Designing a minibinder for Ribonuclease P protein component 4

The site on Ribonuclease P protein component 4 from Candidatus Micrarchaeota poses a mixed chemical problem. Oily side chains lie among acidic residues and exposed backbone, so a binder must cover the former while accommodating the charges and hydrogen-bonding groups around them. Every structure and outcome here is computed, and none is measured.

The target sequence: MDSRRKNIIKSSVSSSIEKLLNQSRTAYSDGNLTRSIRYVRMAFELLKKHKVKLPAELKNSFCRKCCLIWIPDKTLKIKFDTKNNCLRVVCNCGYSKRL

The starting design, a 94-residue helical minibinder: NPRSKRLQKKRKKYKKILKELLKQLKEQKKKSKGKALKRINILMRYIKRLIKQLEEAEGVDSEEDLDNLAYILMVSFLVIITSKELIEEAKAHQ

Predicted structure:
């Protein structure tokens, strides 16, 4: 498979990941947490299988630890890390990373 | 481009809010010490960077630039909420 075809496949997979994450947000807003998590798991499996490089927005749309969709100020909040002089984003499950 | 128009509208809105919050945080800084002062300084640093990023994103309309702008807007939203909470906590303590 030449590099052009590999790039087309990665672009198509990236689009599928974005669609799944959008479906996850809709499921969450509809109150269906189980379906929301399932969509994130599907998106994360595609990401791992195809090793796709995601834009920063999509890469920061879900928790890689618990597969919760990240919705600002609902499932994702900010915490101060004064020791390291920075802000951290914190998932409801406790996972955090530097902002 | 509908996506560009939608994101540019948010860009203008959040830039305005961030500038106002920066002004309010500068005032709270004068009344603050210790841990509270550290938190204010951290927020002010992020806000200044976000304002610059939002200014630099004026008129962008490629998919790559819009993806980056969307991320900057998400971060701005979180920082706005955190800043408002800190300012309200400071006022309640007075």
């Amino acid at each position: 498979m030449d590099s052009r075809r590999k790039n087309i496949i990665k672009s198509s997979v990236s689009s599928s990941i974005e669609k799944l994450l959008n479906q996850s947000r809709t499921a969450y807003s509809d109150g269906n947490l189980t379906r929301s998590i399932r969509y994130v798991r599907m998106a994360f499996e595609l990401l791992k299988k195809h090793k796709v490089k995601l834009p920063a927005e999509l890469k920061n749309s879900f928790c890689r630890k618990c597969c919760l969709i990240w919705i600002p100020d609902k499932t994702l909040k900010i915490k101060f890390d004064t020791k390291n002089n920075c802000l951290r984003v914190v998932c409801n499950c406790g996972y955090s990373k530097r902002l | 481009n509908p996506r560009s128009k939608r994101l540019q509208k948010k860009r203008k809105k959040y830039k305005k809010i961030l500038k106002e919050l920066l002004k309010q945080l500068k005032e709270q800084k004068k009344k603050s010490k210790g841990k509270a002062l550290k938190r204010i300084n951290i927020l002010m640093r992020y806000i200044k960077r976000l304002i610059k990023q939002l200014e630099e994103a004026e008129g962008v309309d490629s998919e790559e630039d819009l993806d980056n702008l969307a991320y900057i807007l998400m971060v701005s939203f979180l920082v706005i909420i955190t800043s408002k909470e800190l300012i309200e906590e400071a006022k309640a303590h007075q």

Each variant is compared with the template, the best design so far.

Binder Ala70 rests against target Glu57, and binder Thr82 against target Ile78 and Phe80, all along the binder's third helix. Would you expect swapping alanine 70 to phenylalanine and threonine 82 to serine to loosen the hold?

Prediction: Yes, greatly. The model finds no reliable placement for the binder. A ring may crowd position 70, or position 82 may miss threonine's methyl group.

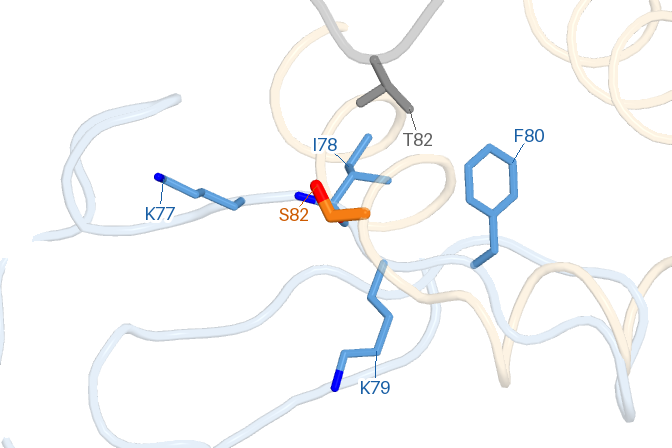
Threonine 82 to serine, overlaid on the template's pose near target Ile78 and Phe80, with the old side chain gray, the new orange and the target blue. Dashes in these pictures mark polar contacts in a single prediction; the text goes by what most predictions agree on, which may be fewer bonds.

Binder Arg39, in the second helix, lies on target Phe80, while binder Leu78, in the third, meets target Pro72 and Ile78. How does swapping arginine 39 to glutamate and leucine 78 to phenylalanine change binding?

Prediction: It erodes binding. Both keep their partners and the ring adds target Leu76 and Leu99, but binder Ile81 leaves target Asp73. Either the bulk or the charge reversal could be responsible.

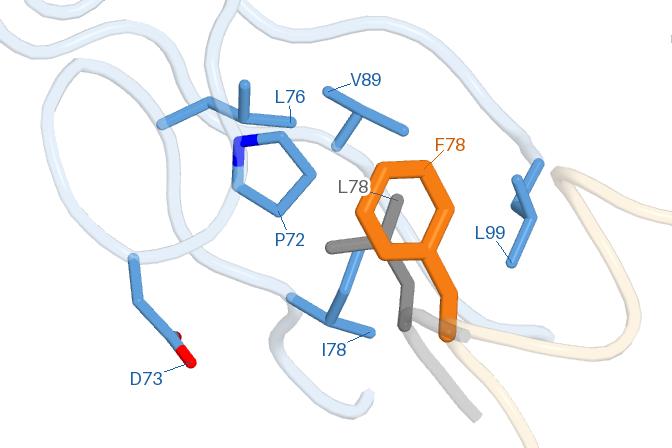
Leucine 78 to phenylalanine among target Pro72, Leu76, Ile78 and Leu99.

Would swapping only leucine 78 to valine, beside target Pro72 and Ile78, hurt how the binder sticks?

Prediction: No, likely no real effect. Valine keeps both contacts and reaches target Leu99, so a smaller aliphatic group seems sufficient.

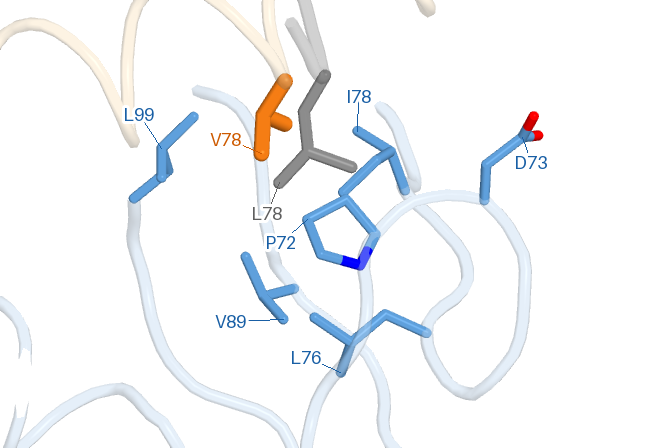
Leucine 78 to valine near target Pro72, Ile78 and Leu99.

In the second helix, binder Arg45 hydrogen-bonds to the backbone of target Asn85. Binder Tyr46 covers target Cys86, Leu87 and Leu99 and bonds to the backbone of both leucines. Does swapping arginine 45 to glutamate and tyrosine 46 to arginine cost anything?

Prediction: Yes, much binding is lost, and no convincing complex emerges. Glutamate cannot donate arginine's hydrogen bond, and arginine is a poor substitute for a ring on oily residues; either could matter.

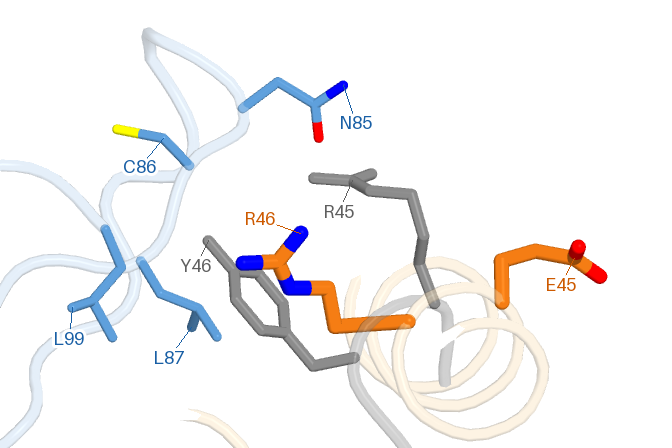
Arginine 45 to glutamate and tyrosine 46 to arginine by target Asn85, Cys86, Leu87 and Leu99.

Binder Asp67, early in the third helix, touches target Pro55 and lies near the similarly negative target Glu57. Binder Leu78 meets target Pro72 and Ile78. What should swapping aspartate 67 to asparagine and leucine 78 to proline do to binding strength?

Prediction: Probably weaken it. Asparagine only grazes its neighbors. Proline keeps leucine's partners, but binder Leu86 leaves target Phe80. Proline may distort the helix, although its effect is not isolated.

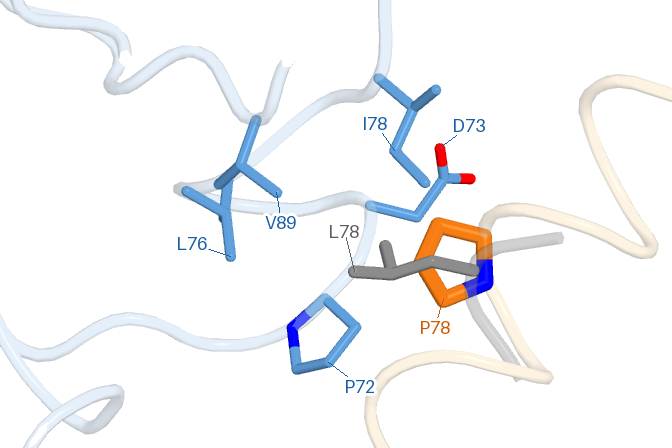
Leucine 78 to proline near target Pro72 and Ile78.

Binder Arg3, in the first helix, forms a salt bridge with target Glu57. Would swapping arginine 3 to histidine tighten or loosen the grip?

Prediction: Loosen it. Histidine makes no lasting contact, binder Ala70 leaves target Glu57, and binder Tyr71 leaves target Ala56. Shorter and mostly neutral, histidine presumably cannot secure this end of the interface.

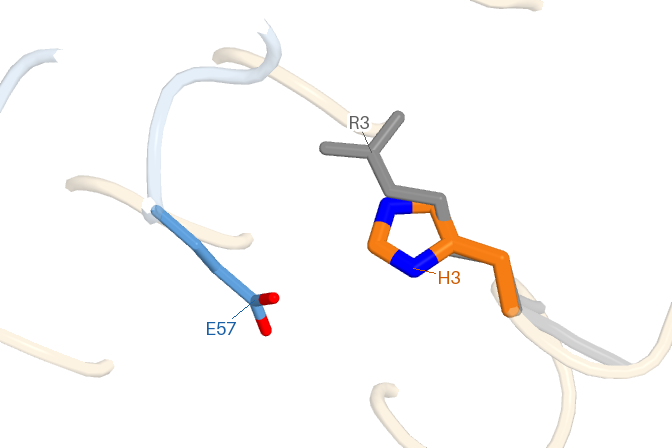
Arginine 3 to histidine near target Glu57, with the template overlaid on the new pose.

Binder Tyr71, in the third helix, lies across target Ala56, Glu57 and Asn60. Would you expect swapping tyrosine 71 to phenylalanine to loosen the hold?

Prediction: No, the hold is about the same. Phenylalanine meets the same residues, suggesting that the hydroxyl adds little.

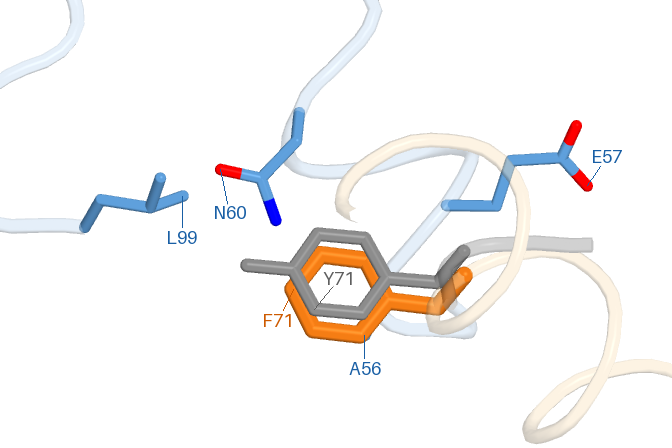
Tyrosine 71 to phenylalanine against target Ala56, Glu57 and Asn60.

Binder Lys10 and Lys35, in the first and second helices, have no consistent partner on the target. How does swapping lysine 10 to threonine and lysine 35 to glutamate change binding?

Prediction: It boosts binding, and this variant becomes the template. Binder Thr10 stays clear, while Glu35 reaches target Thr82. Binder Arg6 gains a salt bridge to target Glu57, and binder Asp67 trades target Pro55 for a hydrogen bond to the backbone of target Ala56. Binder Tyr71 loses target Ala56 and Asn60. The new polar contacts may explain the gain, but neither swap can take the credit alone.

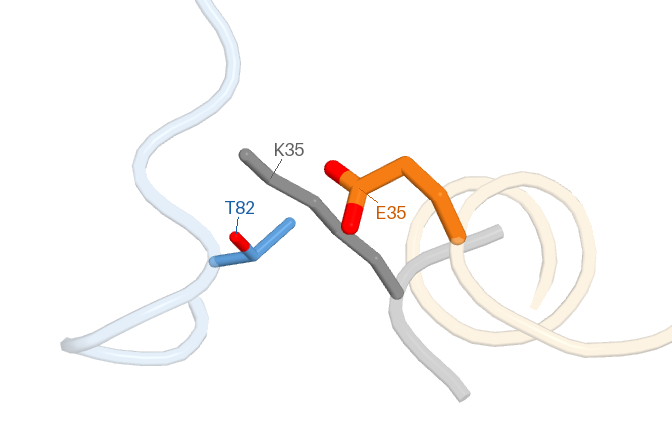
Lysine 35 to glutamate beside target Thr82.

Binder Arg3 and Arg6 now both pair with target Glu57. Would swapping arginine 3 to aspartate and arginine 6 to lysine hurt how the binder sticks?

Prediction: Yes, it should hurt. Both salt bridges vanish, as does binder Asp67's backbone bond. An acid at position 3 plausibly suits the target's glutamate poorly, and lysine does not fill in.

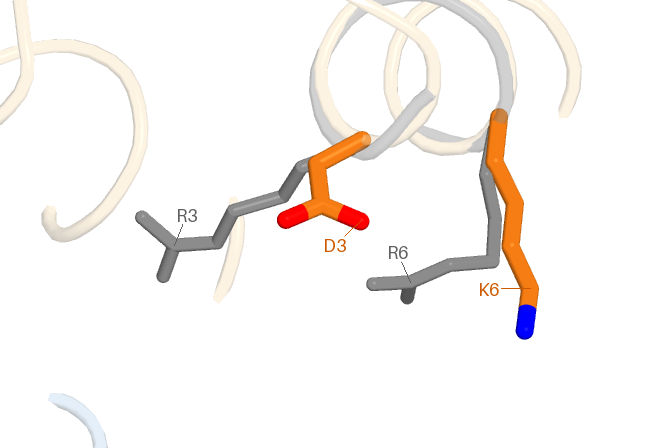
Arginine 3 to aspartate and arginine 6 to lysine, with the template overlaid on the new pose and no target residue near enough to draw.

Binder Ile42, in the second helix, nestles among target Phe80, Thr82, Asn85, Cys86 and Leu87. Binder Ile81, in the third, brushes target Pro72 and Asp73. Does swapping isoleucine 42 to histidine and isoleucine 81 to glutamate cost anything?

Prediction: Yes, a great deal, and the binder's position becomes uncertain. A polar ring may fit the largely oily niche badly, and glutamate may repel target Asp73.

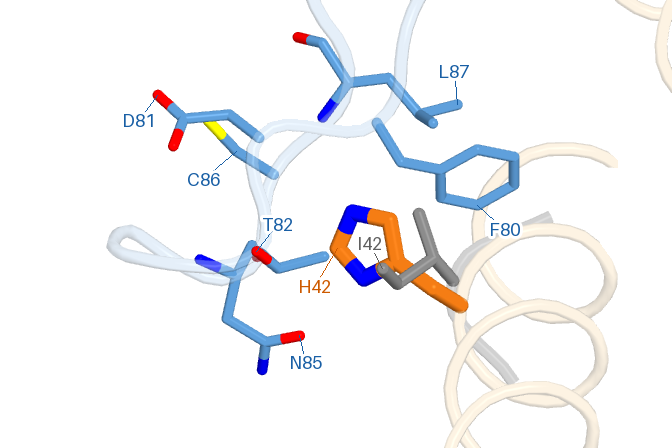
Isoleucine 42 to histidine among target Phe80, Thr82, Asn85, Cys86 and Leu87.

Binder Lys38, in the second helix, touches target Thr82, and binder Tyr46 still engages target Cys86, Leu87 and Leu99. What should swapping lysine 38 to threonine and tyrosine 46 to glycine do to binding strength?

Prediction: Probably weaken it. Threonine keeps lysine's contact, but glycine merely skims target Leu87. Losing the ring and its hydrogen bonds is the likelier cause.

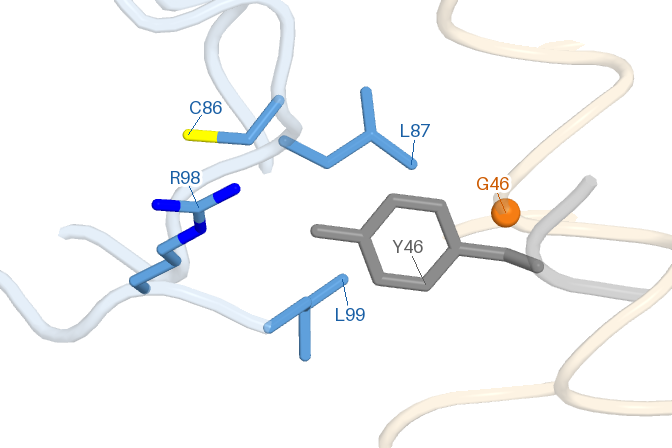
Tyrosine 46 to glycine near target Cys86, Leu87 and Leu99.

Binder Arg6 pairs with target Glu57, and binder Leu86, late in the third helix, touches target Phe80. Would swapping arginine 6 to tyrosine and leucine 86 to isoleucine tighten or loosen the grip?

Prediction: Neither, likely. Isoleucine keeps the contact and tyrosine finds no regular partner. With Arg3 present, the binder's second salt bridge appears dispensable.

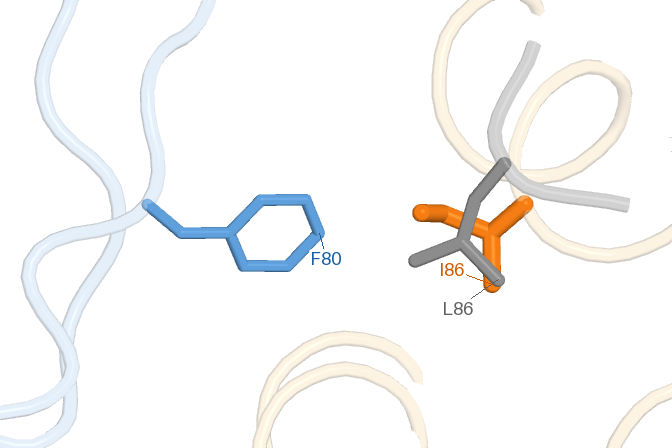
Leucine 86 to isoleucine beside target Phe80.

Binder Leu7, in the first helix, only grazes target Glu57. Would you expect swapping leucine 7 to valine to loosen the hold?

Prediction: No, the hold is essentially unchanged. Valine stays off the target. Binder Arg6 loses its salt bridge while binder Tyr71 regains target Ala56 and Asn60, shifts that may offset each other.

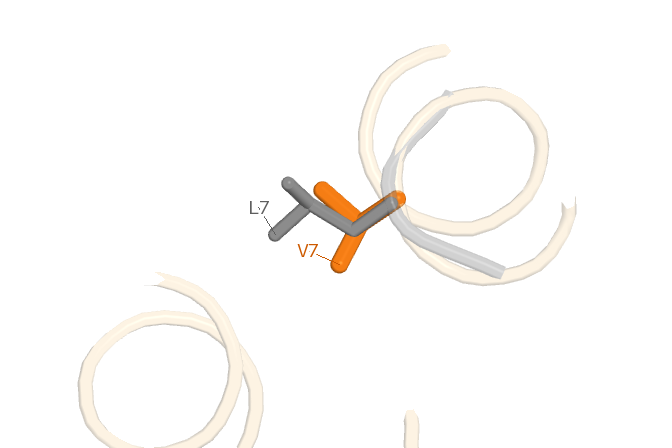
Leucine 7 to valine, with the template overlaid on the new pose and no target residue within drawing range.

Binder Leu7 skims target Glu57, and binder Thr82 sits against target Ile78 and Phe80. How does swapping leucine 7 to asparagine and threonine 82 to tryptophan change binding?

Prediction: It erodes binding severely. Asparagine has no stable partner, tryptophan keeps threonine's, and binder Lys38 leaves target Thr82. The contacts hardly explain so large a drop; tryptophan's bulk is a suspect, but is not tested alone.

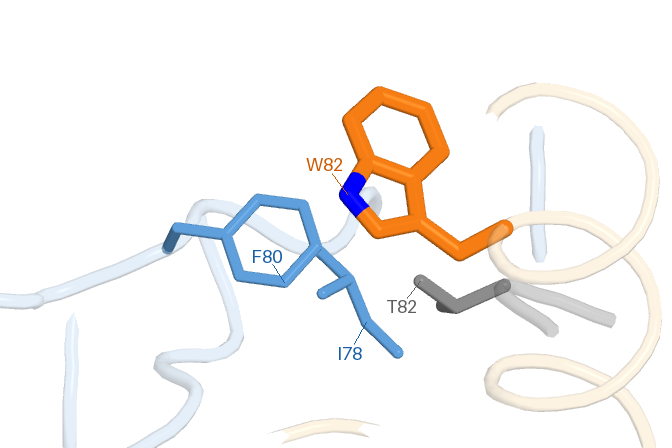
Threonine 82 to tryptophan against target Ile78 and Phe80.

Binder Arg3 and Ala70 both meet target Glu57, the first through a salt bridge. Would swapping arginine 3 to alanine and alanine 70 to tyrosine hurt how the binder sticks?

Prediction: Yes, it is expected to hurt. Tyrosine still touches the glutamate, but the salt bridges from binder positions 3 and 6 disappear. Losing Arg3 could suffice, so the ring's share is unclear.

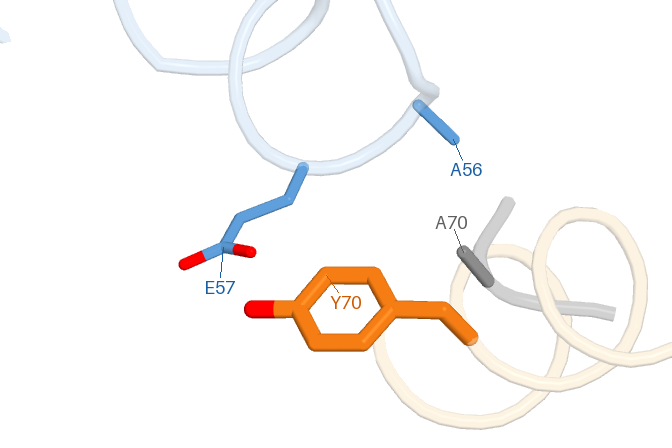
Alanine 70 to tyrosine near target Ala56 and Glu57.

Does swapping leucine 7 to isoleucine, at the fringe of target Glu57, cost anything?

Prediction: No cost; binding holds. Isoleucine stays clear, and nearby contacts shift as they do with valine. This position seems peripheral.

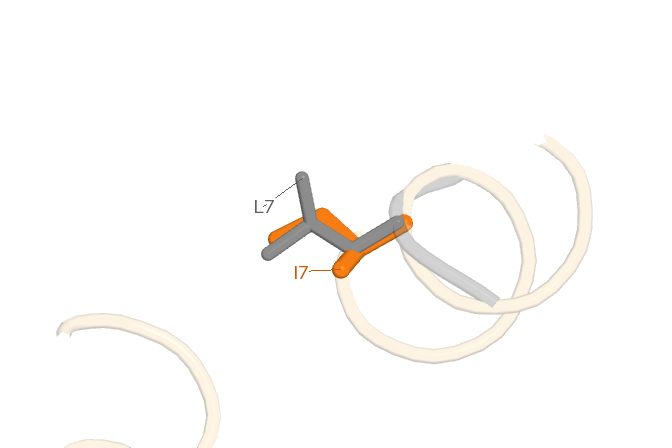
Leucine 7 to isoleucine, with the template overlaid on the new pose and no target residue close enough to show.

Binder Glu35 and Lys38 both touch target Thr82. What should swapping glutamate 35 to tyrosine and lysine 38 to threonine do to binding strength?

Prediction: Probably nothing. Both replacements keep the contact, so this edge apparently needs no particular charge.

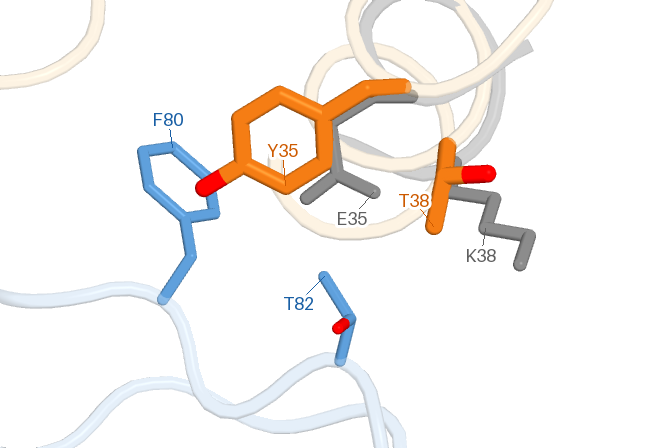
Glutamate 35 to tyrosine and lysine 38 to threonine near target Phe80 and Thr82.

Binder Asp67 touches target Ala56 and bonds to its backbone, close to the negative target Glu57. Would swapping aspartate 67 to serine tighten or loosen the grip?

Prediction: Tighten it, making this the new template. Serine hydrogen-bonds to the backbone of both target residues, and binder Tyr71 regains target Ala56 and Asn60, although binder Arg6 loses its bridge. A small hydroxyl probably fits this backbone while relieving repulsion. Asparagine also removes the charge, but its earlier pairing with proline clouds that comparison.

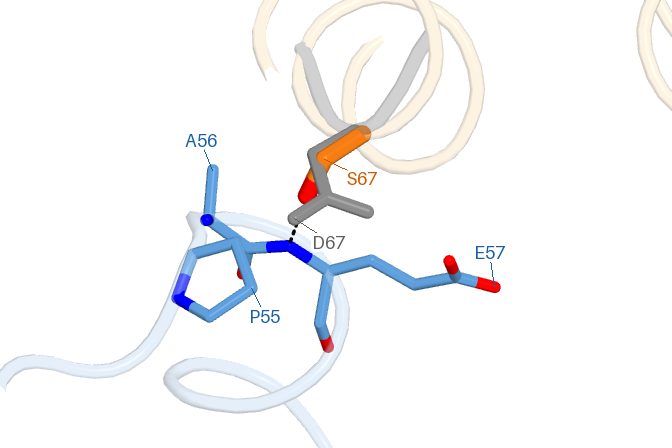
Aspartate 67 to serine near target Pro55, Ala56 and Glu57, with the previous template overlaid on the new pose.

Binder Ile42 occupies the niche between target Phe80 and Leu87, and binder Ala70 touches target Glu57. Would you expect swapping isoleucine 42 to leucine and alanine 70 to serine to loosen the hold?

Prediction: No, it is about the same. Leucine loses target Phe80 but keeps the other partners, while serine adds a hydrogen bond to target Glu57. Both swaps may be mild, or they may cancel.

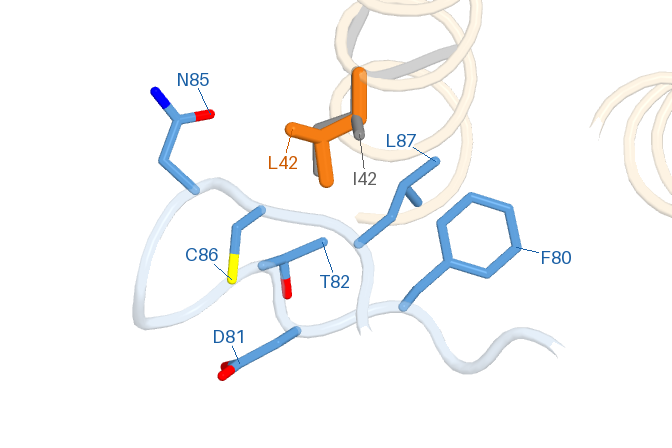
Isoleucine 42 to leucine among target Phe80, Thr82, Asn85, Cys86 and Leu87.

The best design carries lysine 10 to threonine, lysine 35 to glutamate and aspartate 67 to serine. It is predicted to bind far better than the start, with a confidently modelled interface.

Its sequence: NPRSKRLQKTRKKYKKILKELLKQLKEQKKKSKGEALKRINILMRYIKRLIKQLEEAEGVDSEEDLSNLAYILMVSFLVIITSKELIEEAKAHQ

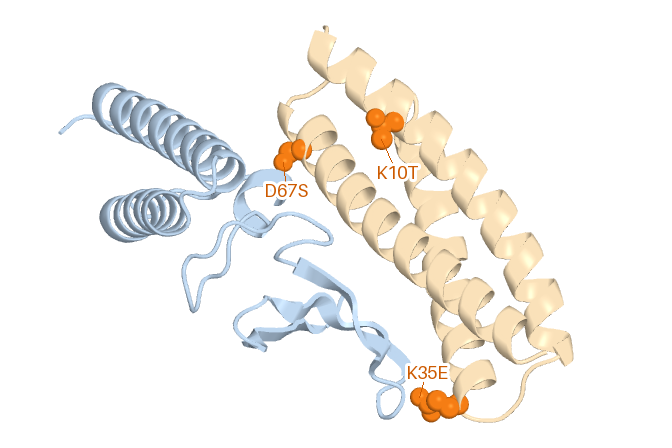
The final complex, with the target pale blue, the binder pale orange and the changed side chains as orange spheres.

Around target Phe80, Cys86, Leu87 and Leu99, the predictions favor a binder with isoleucine or leucine at 42 and tyrosine at 46, with Arg45 bonding to nearby backbone. Near target Pro72 and Ile78, they favor leucine or valine at binder position 78 and keeping threonine at 82. Around target Ala56 and Glu57, they favor a binder with arginine at 3, serine at 67, a small residue at 70 and an aromatic ring at 71. Binder positions 6, 7, 35 and 38 look more forgiving.

The predictions argue against giving up binder Arg3 or keeping the acid at 67. On evidence from paired swaps only, they also discourage rings at binder positions 70, 78 and 82, proline at 78, polar replacements at 42 and 81, and removing the tyrosine at 46.